The target is an ABM domain-containing protein from Sphingobium: MAEDMILIDVALTTTEANRGALVSLLGQTVAGSEAEPGCATYRATVALDDPLKFHILELWESESAYLAHCKGAPLARFLEQLPGCGTIVSINRRTGPFQPYEKKA

The starting binder is a nanobody, numbered sequentially along its chain: QVQLVESGGGSVQAGGSLRLSCAASGNTLYIRLIGWFRQAPGKEREGVAALDLRDGSTYYADSVKGRFTVSLDNAKNTVYLQMNSLKPEDTALYYCAAQYSWVSPNFNREDNYAYWGQGTQVTVSA

Predicted complex (target, then binder):
Amino acid sequence: MAEDMILIDVALTTTEANRGALVSLLGQTVAGSEAEPGCATYRATVALDDPLKFHILELWESESAYLAHCKGAPLARFLEQLPGCGTIVSINRRTGPFQPYEKKA
Amino acid sequence: QVQLVESGGGSVQAGGSLRLSCAASGNTLYIRLIGWFRQAPGKEREGVAALDLRDGSTYYADSVKGRFTVSLDNAKNTVYLQMNSLKPEDTALYYCAAQYSWVSPNFNREDNYAYWGQGTQVTVSA
């Protein structure tokens, strides 16, 4: 049986003074996390209307892949360094089969 | 990083009591569930009890319900497992473990726990 995928949306905020440090930390976190087994998507984005508002979008192929990420070094380092440059505002989790959109004739 | 250190293990006669401690240190901001597991010789490690740090909810395995109680000392960042009416079958190496707040909670599933202590031995004589 195919496992449900896990979709995660992390909302973050920063300050003007700390924004550069957060961007650097997010870059390192994305690079480490997207290399982990079962990671389908790991992206950091910034809002067009608020340069201090960021999101991390994650898609994991299975719950076991996501749980392994939760024990991994990229997340551990991110959480250790984050208080110096930003704040998590919310984390939203969805589960489901999540298929790529393919337009059919 | 989170570090968990258990203490309070020892030997006791059946019917006796022990209190285990799990001291948490490091970046605990994102920890929600502190759980206790045990592993008897030759057996799989099993979930015993857990405490939700956000709302104080408690969870217990059926085999310990009514005999074991989890509690929190916020001032010391320490979770306790009070074990009363101990039986020889409670003999095991006891571990504390921690889950992040964004993991779907299941108190007795080992995979859900990111951090583990070293374990403390409890021995209950007949």

The target's site has a helical part, with hydrophobic L67, C70, L75 and L79 near charged E63, K71 and E80, and a strand part bearing I88, I91 and R93. The binder's CDR1 sets Y30 against L79 and I88, while CDR3 supplies Y100, W102 and V103 for packing, and R109 and D111 for salt bridges to E63 and K71. Every structure and every effect on binding here is a computational prediction, not a measurement.

Problem: Will Y100I/V103Y let the binder engage the target more strongly?

Solution: No, it is predicted to engage far less strongly. In CDR3, Y100 lies against the target's C70 and L79, and V103 against L67. The variant has no reliable pose. Losing a broad ring at 100 or crowding 103 could each be responsible.

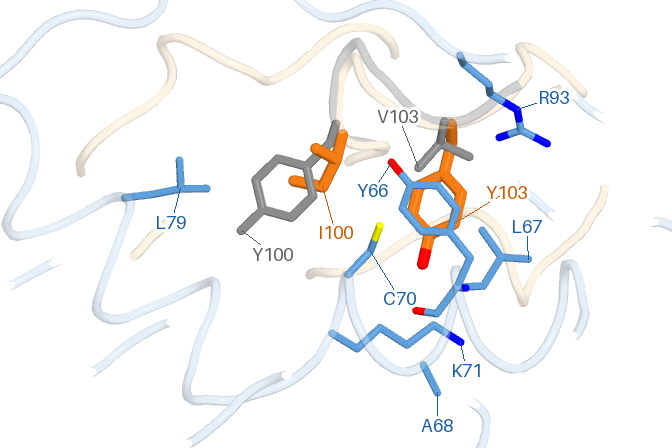
Y100I/V103Y laid onto the earlier pose near target L67, C70 and L79, with old side chains gray, new ones orange and target residues blue. These views use one predicted model apiece and draw its polar contacts as dashes; the description keeps to bonds found in a majority of the models.

Problem: What does N27H/S104A/Y113N mean for binding?

Solution: Reduced binding is predicted. In CDR1, N27 hydrogen-bonds to the target's backbone at L79, whereas H27 rests against E80. In CDR3, positions 104 and 113 only graze the target before and after. No single substitution can be blamed.

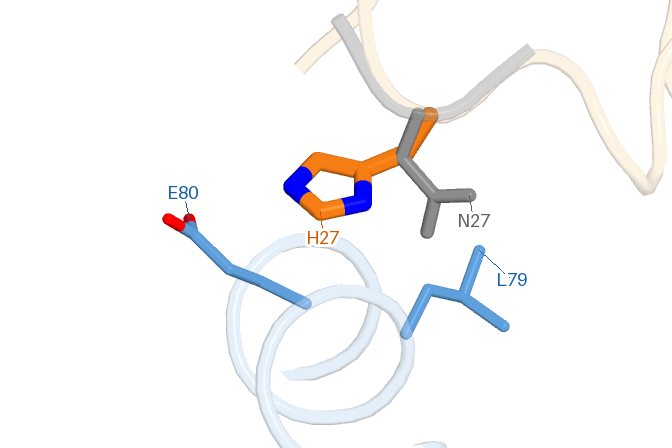
N27H beside target L79 and E80.

Problem: Compare Y30P/E110A/Y113R with the running best: which binds more tightly?

Solution: The running best, by a wide predicted margin. The variant cannot be placed with confidence. Proline removes the ring covering the target's L79 and I88. CDR3's E110 and Y113 only brush target K71, though removing an acid and adding a base near that lysine may also hurt.

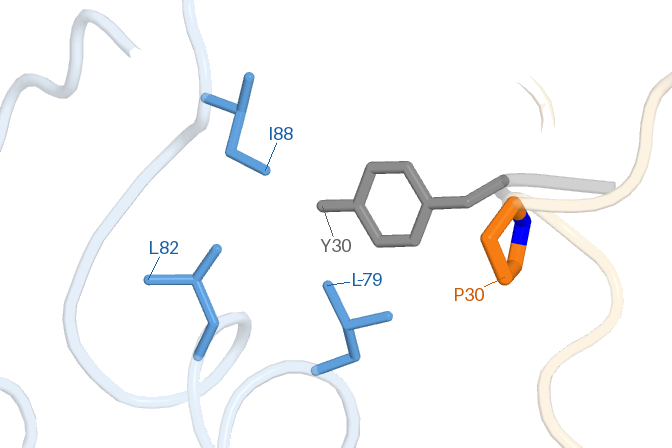
Y30P laid onto the earlier pose near target L79 and I88.

Problem: Does Y100V improve binding, or is it a liability?

Solution: It is a serious predicted liability, leaving no dependable pose. Here position 100 changes alone. Valine is hydrophobic, but probably too short to span the target's C70 and L79 as tyrosine does.

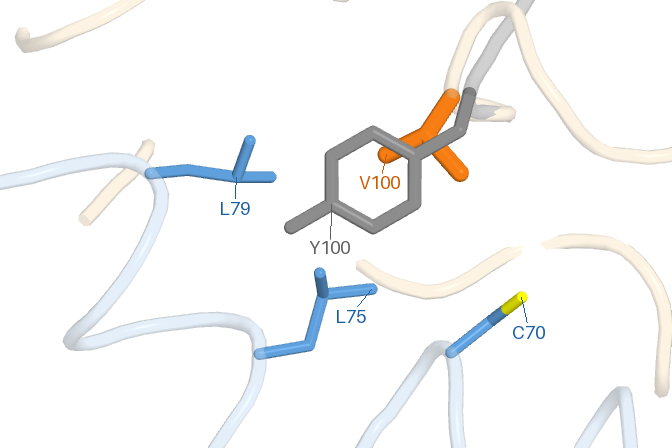
Y100V laid onto the earlier pose near target C70, L75 and L79.

Problem: With W102S/R109M, does the binder become less sticky toward the target?

Solution: Yes, it is predicted to be far less sticky, with no settled pose. Serine cannot cover the target's L75, L79 and I91 as W102 does, and methionine cannot form R109's salt bridge to E63. Their separate costs are unknown.

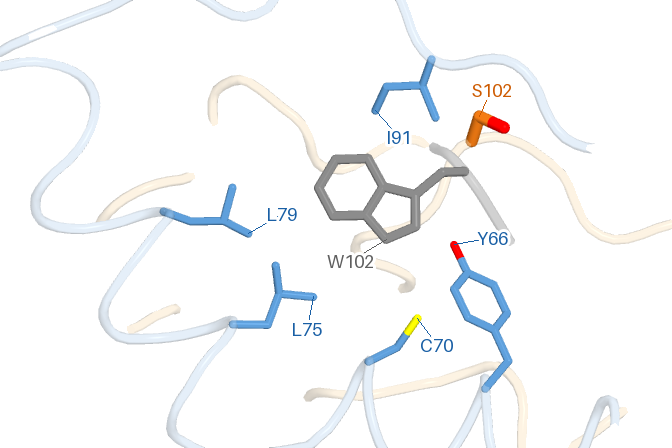
W102S laid onto the earlier pose near target L75, L79 and I91.

Problem: Will Y100M/N112R strengthen the binder's hold?

Solution: No, the modelled hold is much weaker and the pose uncertain. Flexible methionine may be a poor stand-in for the flat ring on target C70 and L79. CDR3's N112, which skims target L67, also becomes long and charged, so the cause is unresolved.

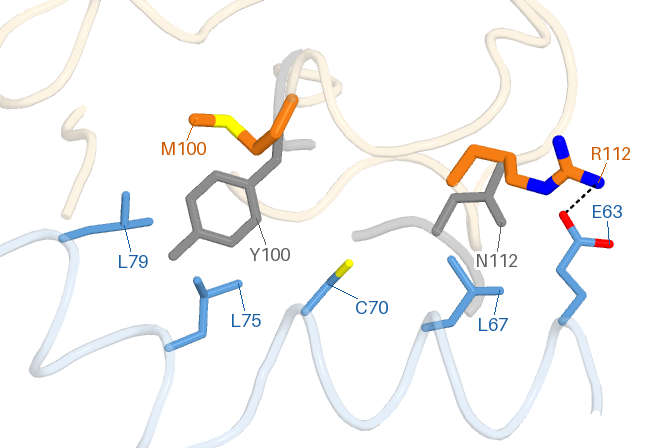
Y100M/N112R near target L67, C70 and L79.

Problem: Summarise the binding consequence of S101W/W102F.

Solution: Enhanced binding is predicted, and this becomes the running best. In CDR3, S101 has no steady contact, but W101 packs against the target's I91. F102 keeps tryptophan's contacts with L75, L79 and I91, adds C70, and makes backbone hydrogen bonds with Y66 and R93. Two neighbouring rings plausibly cover this hydrophobic surface better, though the credit belongs to the pair.

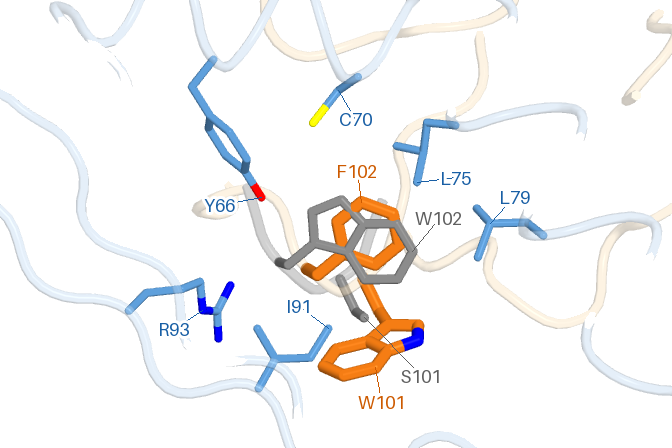
S101W/W102F among target Y66, C70, L75, L79, I91 and R93.

Problem: Which binds more tightly, Y30Q/Y100R/V103W or the running best?

Solution: The running best is predicted to be far tighter, and the variant has no credible pose. Polar side chains replace both tyrosines that lie on the target's L79, while bulky tryptophan replaces V103, which now meets L67 and C70. Any of these could spoil the fit.

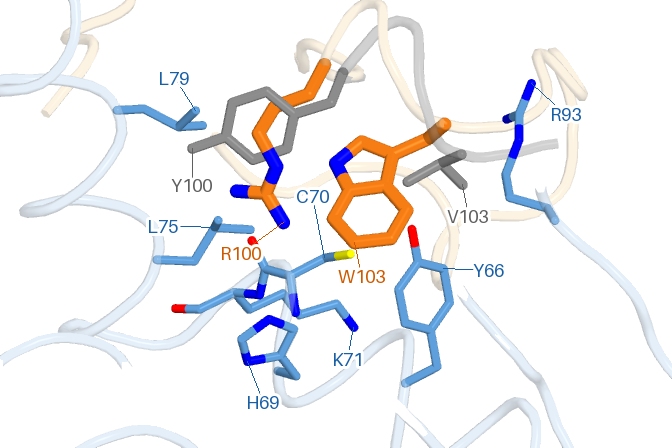
Y100R/V103W laid onto the earlier pose near target C70, L75 and L79.

Problem: Is Y100R alone an improvement or a liability?

Solution: A major liability in the prediction, again without a trustworthy pose. Arginine has reach, but brings charge to the target's nonpolar C70 and L79. With every replacement tried at 100 faring badly, the site appears to want tyrosine's shape as well as its hydrophobicity.

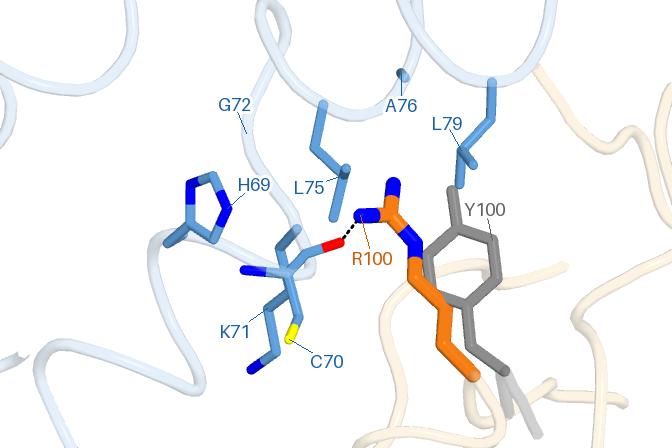
Y100R near target C70, K71, L75 and L79.

Problem: Does N27G/S104P/A114S make the binder less sticky?

Solution: No, it is predicted to be stickier, and becomes the running best. G27 gives up the hydrogen bond to the target's L79. P104 packs against R93, which serine only grazed, and may stiffen CDR3. Further along that loop, S114 keeps alanine's contact with K71 and adds a hydrogen bond to C70's backbone, as its hydroxyl allows.

Elsewhere, binder N112 settles against L67, while F102 loses C70, V103 loses L67, and D111 loses its backbone hydrogen bond to K71. The gain belongs to the substitutions together.

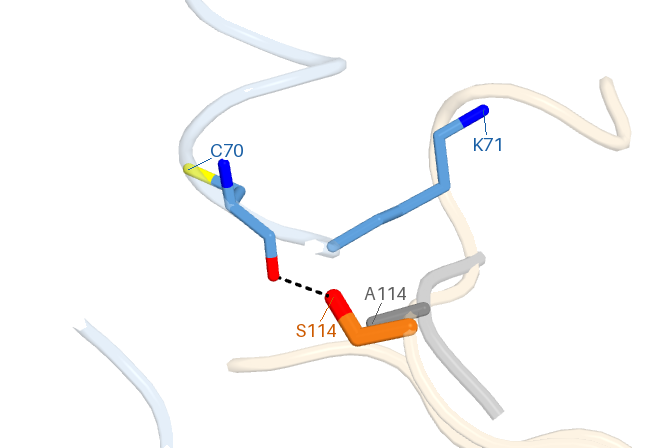
A114S beside target C70 and K71.

Problem: Will P104N/R109K/Y113H let the binder engage more strongly?

Solution: No, about as strongly by prediction, so the running best stays. N104 only brushes the target's R93, K109 does not keep the salt bridge to E63, and H113 grazes K71 as tyrosine does. Either the lost contacts matter little or the changes offset one another.

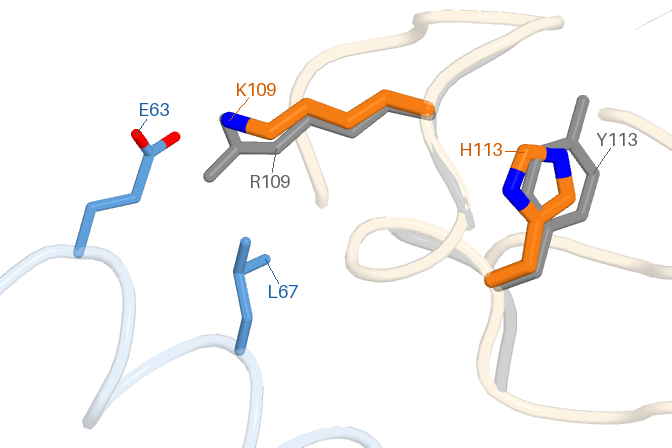
R109K/Y113H near target E63 and L67.

Problem: What is the consequence of R109N for binding?

Solution: Predicted binding is enhanced, and the variant becomes the running best. The salt bridge to target E63 disappears, and N109 has no steady contact, so the contacts do not explain the gain. An exposed salt bridge can be worth little once water competes for its charges, and asparagine may simply suit the loop.

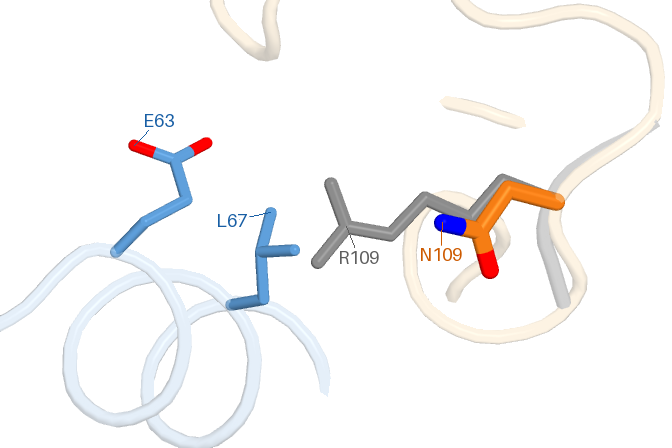
R109N near target E63 and L67.

Problem: Compare Y113G with the running best: which holds the target more tightly?

Solution: The running best, with a large predicted lead. The variant has no convincing pose, although Y113 hardly meets the target's K71. Direct contact cannot explain this. The ring may brace CDR3, whereas glycine loosens it, which would fit histidine being tolerated earlier.

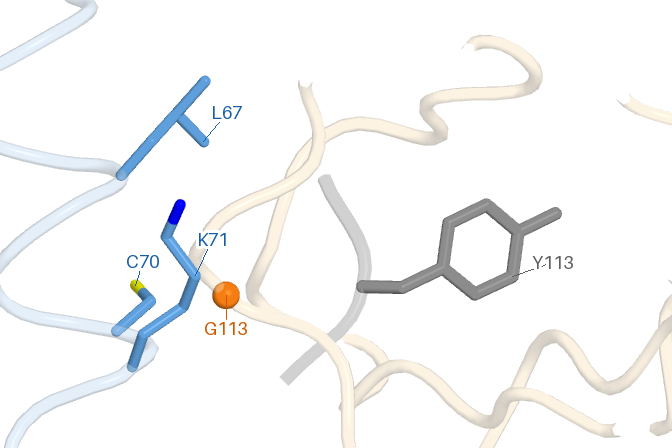
Y113G laid onto the earlier pose near target L67, C70 and K71.

Problem: Does P104A/S114A help binding or harm it?

Solution: It is predicted to do considerable harm. A104 only skims the target's R93, and A114, lacking a hydroxyl, loses the bond to C70's backbone and the packing on K71. Binder F102 gains a backbone hydrogen bond with Y66, but Y100 leaves L75 and framework Q1 loses its backbone bond with E80. The two substitutions may together unseat the loop.

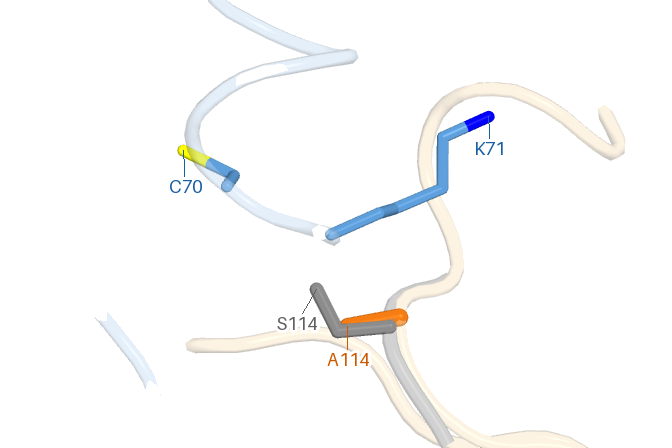
S114A beside target C70 and K71.

Problem: With R32K/W101M/P104A, is the binder less sticky?

Solution: Yes, less sticky in the prediction. CDR1's position 32 makes no steady contact either way. M101 loses tryptophan's packing on target I91, and A104 merely brushes E63 and R93. Binder F102 gains a backbone bond with Y66 and V103 regains L67, while Q1 loses E80. Thinner coverage of the target's strand residues is a plausible cause.

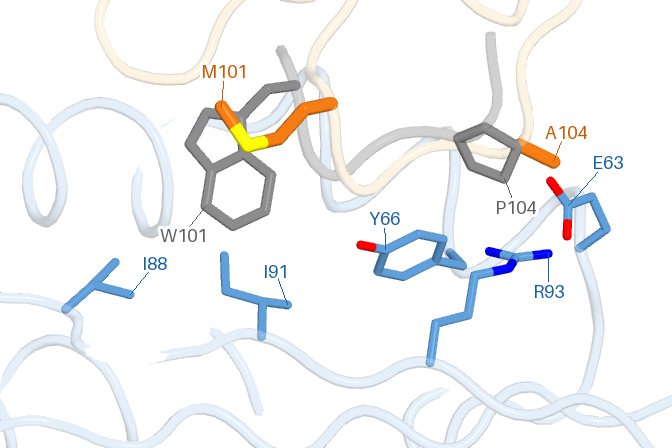
W101M/P104A near target E63, I91 and R93.

Problem: Will Y113R/S114K give stronger engagement?

Solution: No, far weaker engagement is predicted, with no reliable pose. The variant removes the ring at 113 and the hydroxyl that bonds to target C70. It also brings positive charges close to the target's K71, where repulsion is likely.

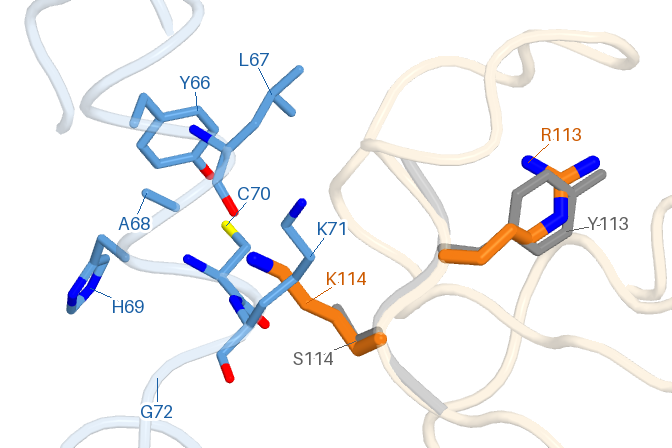
Y113R/S114K laid onto the earlier pose near target C70 and K71.

Problem: Summarise the effect of N112T/Y113N/S114N on binding.

Solution: Greatly reduced binding is predicted. T112 still packs against the target's L67, N113 still grazes K71, and N114 keeps the bond to C70's backbone but loses the packing on K71. Meanwhile binder Y100 loses C70 and L75. Changes at this end of CDR3 seem able to displace its central ring, though no one substitution is isolated.

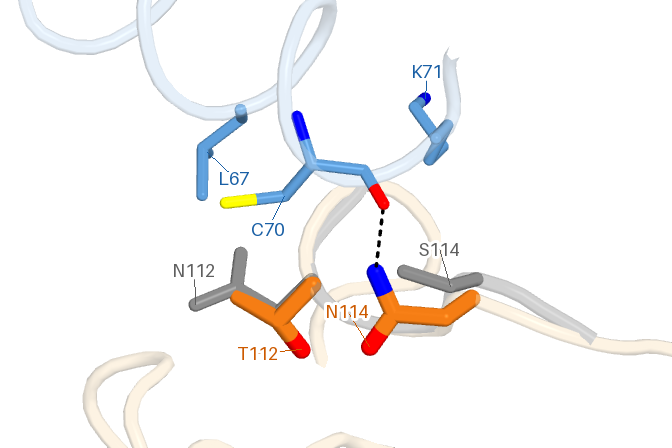
N112T/S114N beside target L67, C70 and K71.

The overall best carries N27G/S101W/W102F/S104P/R109N/A114S. It has a confidently modelled interface and is predicted to bind far better than the start: QVQLVESGGGSVQAGGSLRLSCAASGGTLYIRLIGWFRQAPGKEREGVAALDLRDGSTYYADSVKGRFTVSLDNAKNTVYLQMNSLKPEDTALYYCAAQYWFVPPNFNNEDNYSYWGQGTQVTVSA

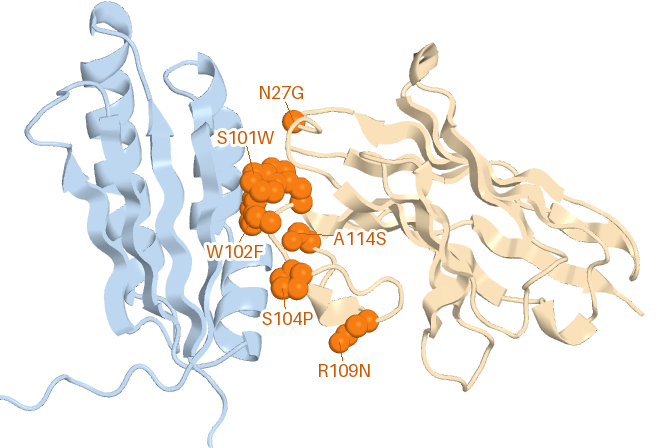
The whole final complex, with the target pale blue, the binder pale orange and the side chains that differ from the start as orange spheres.

What, then, does this target want? The predictions favor aromatic coverage of its hydrophobic surface: binder Y100 on C70, L75 and L79, F102 on L75, L79 and I91, W101 on I91, and Y30 on L79 and I88. The evidence is firmest for Y100, since the others change only alongside further substitutions.

Around that core, they favor compact side chains: V103 on C70, P104 on R93, N112 on L67, and S114 bonding to C70's backbone while packing against K71. Acidic D111 pairs with K71 and is never varied. Position 113 appears to need a ring despite its slight contact, while 109 does better as asparagine than as the salt-bridging arginine.

The predictions argue against aliphatic or charged replacements at 100 and glycine at 113. With less certainty, they also disfavor stripping the rings from 30, 101 or 102, enlarging 103, and adding positive charge near the target's K71.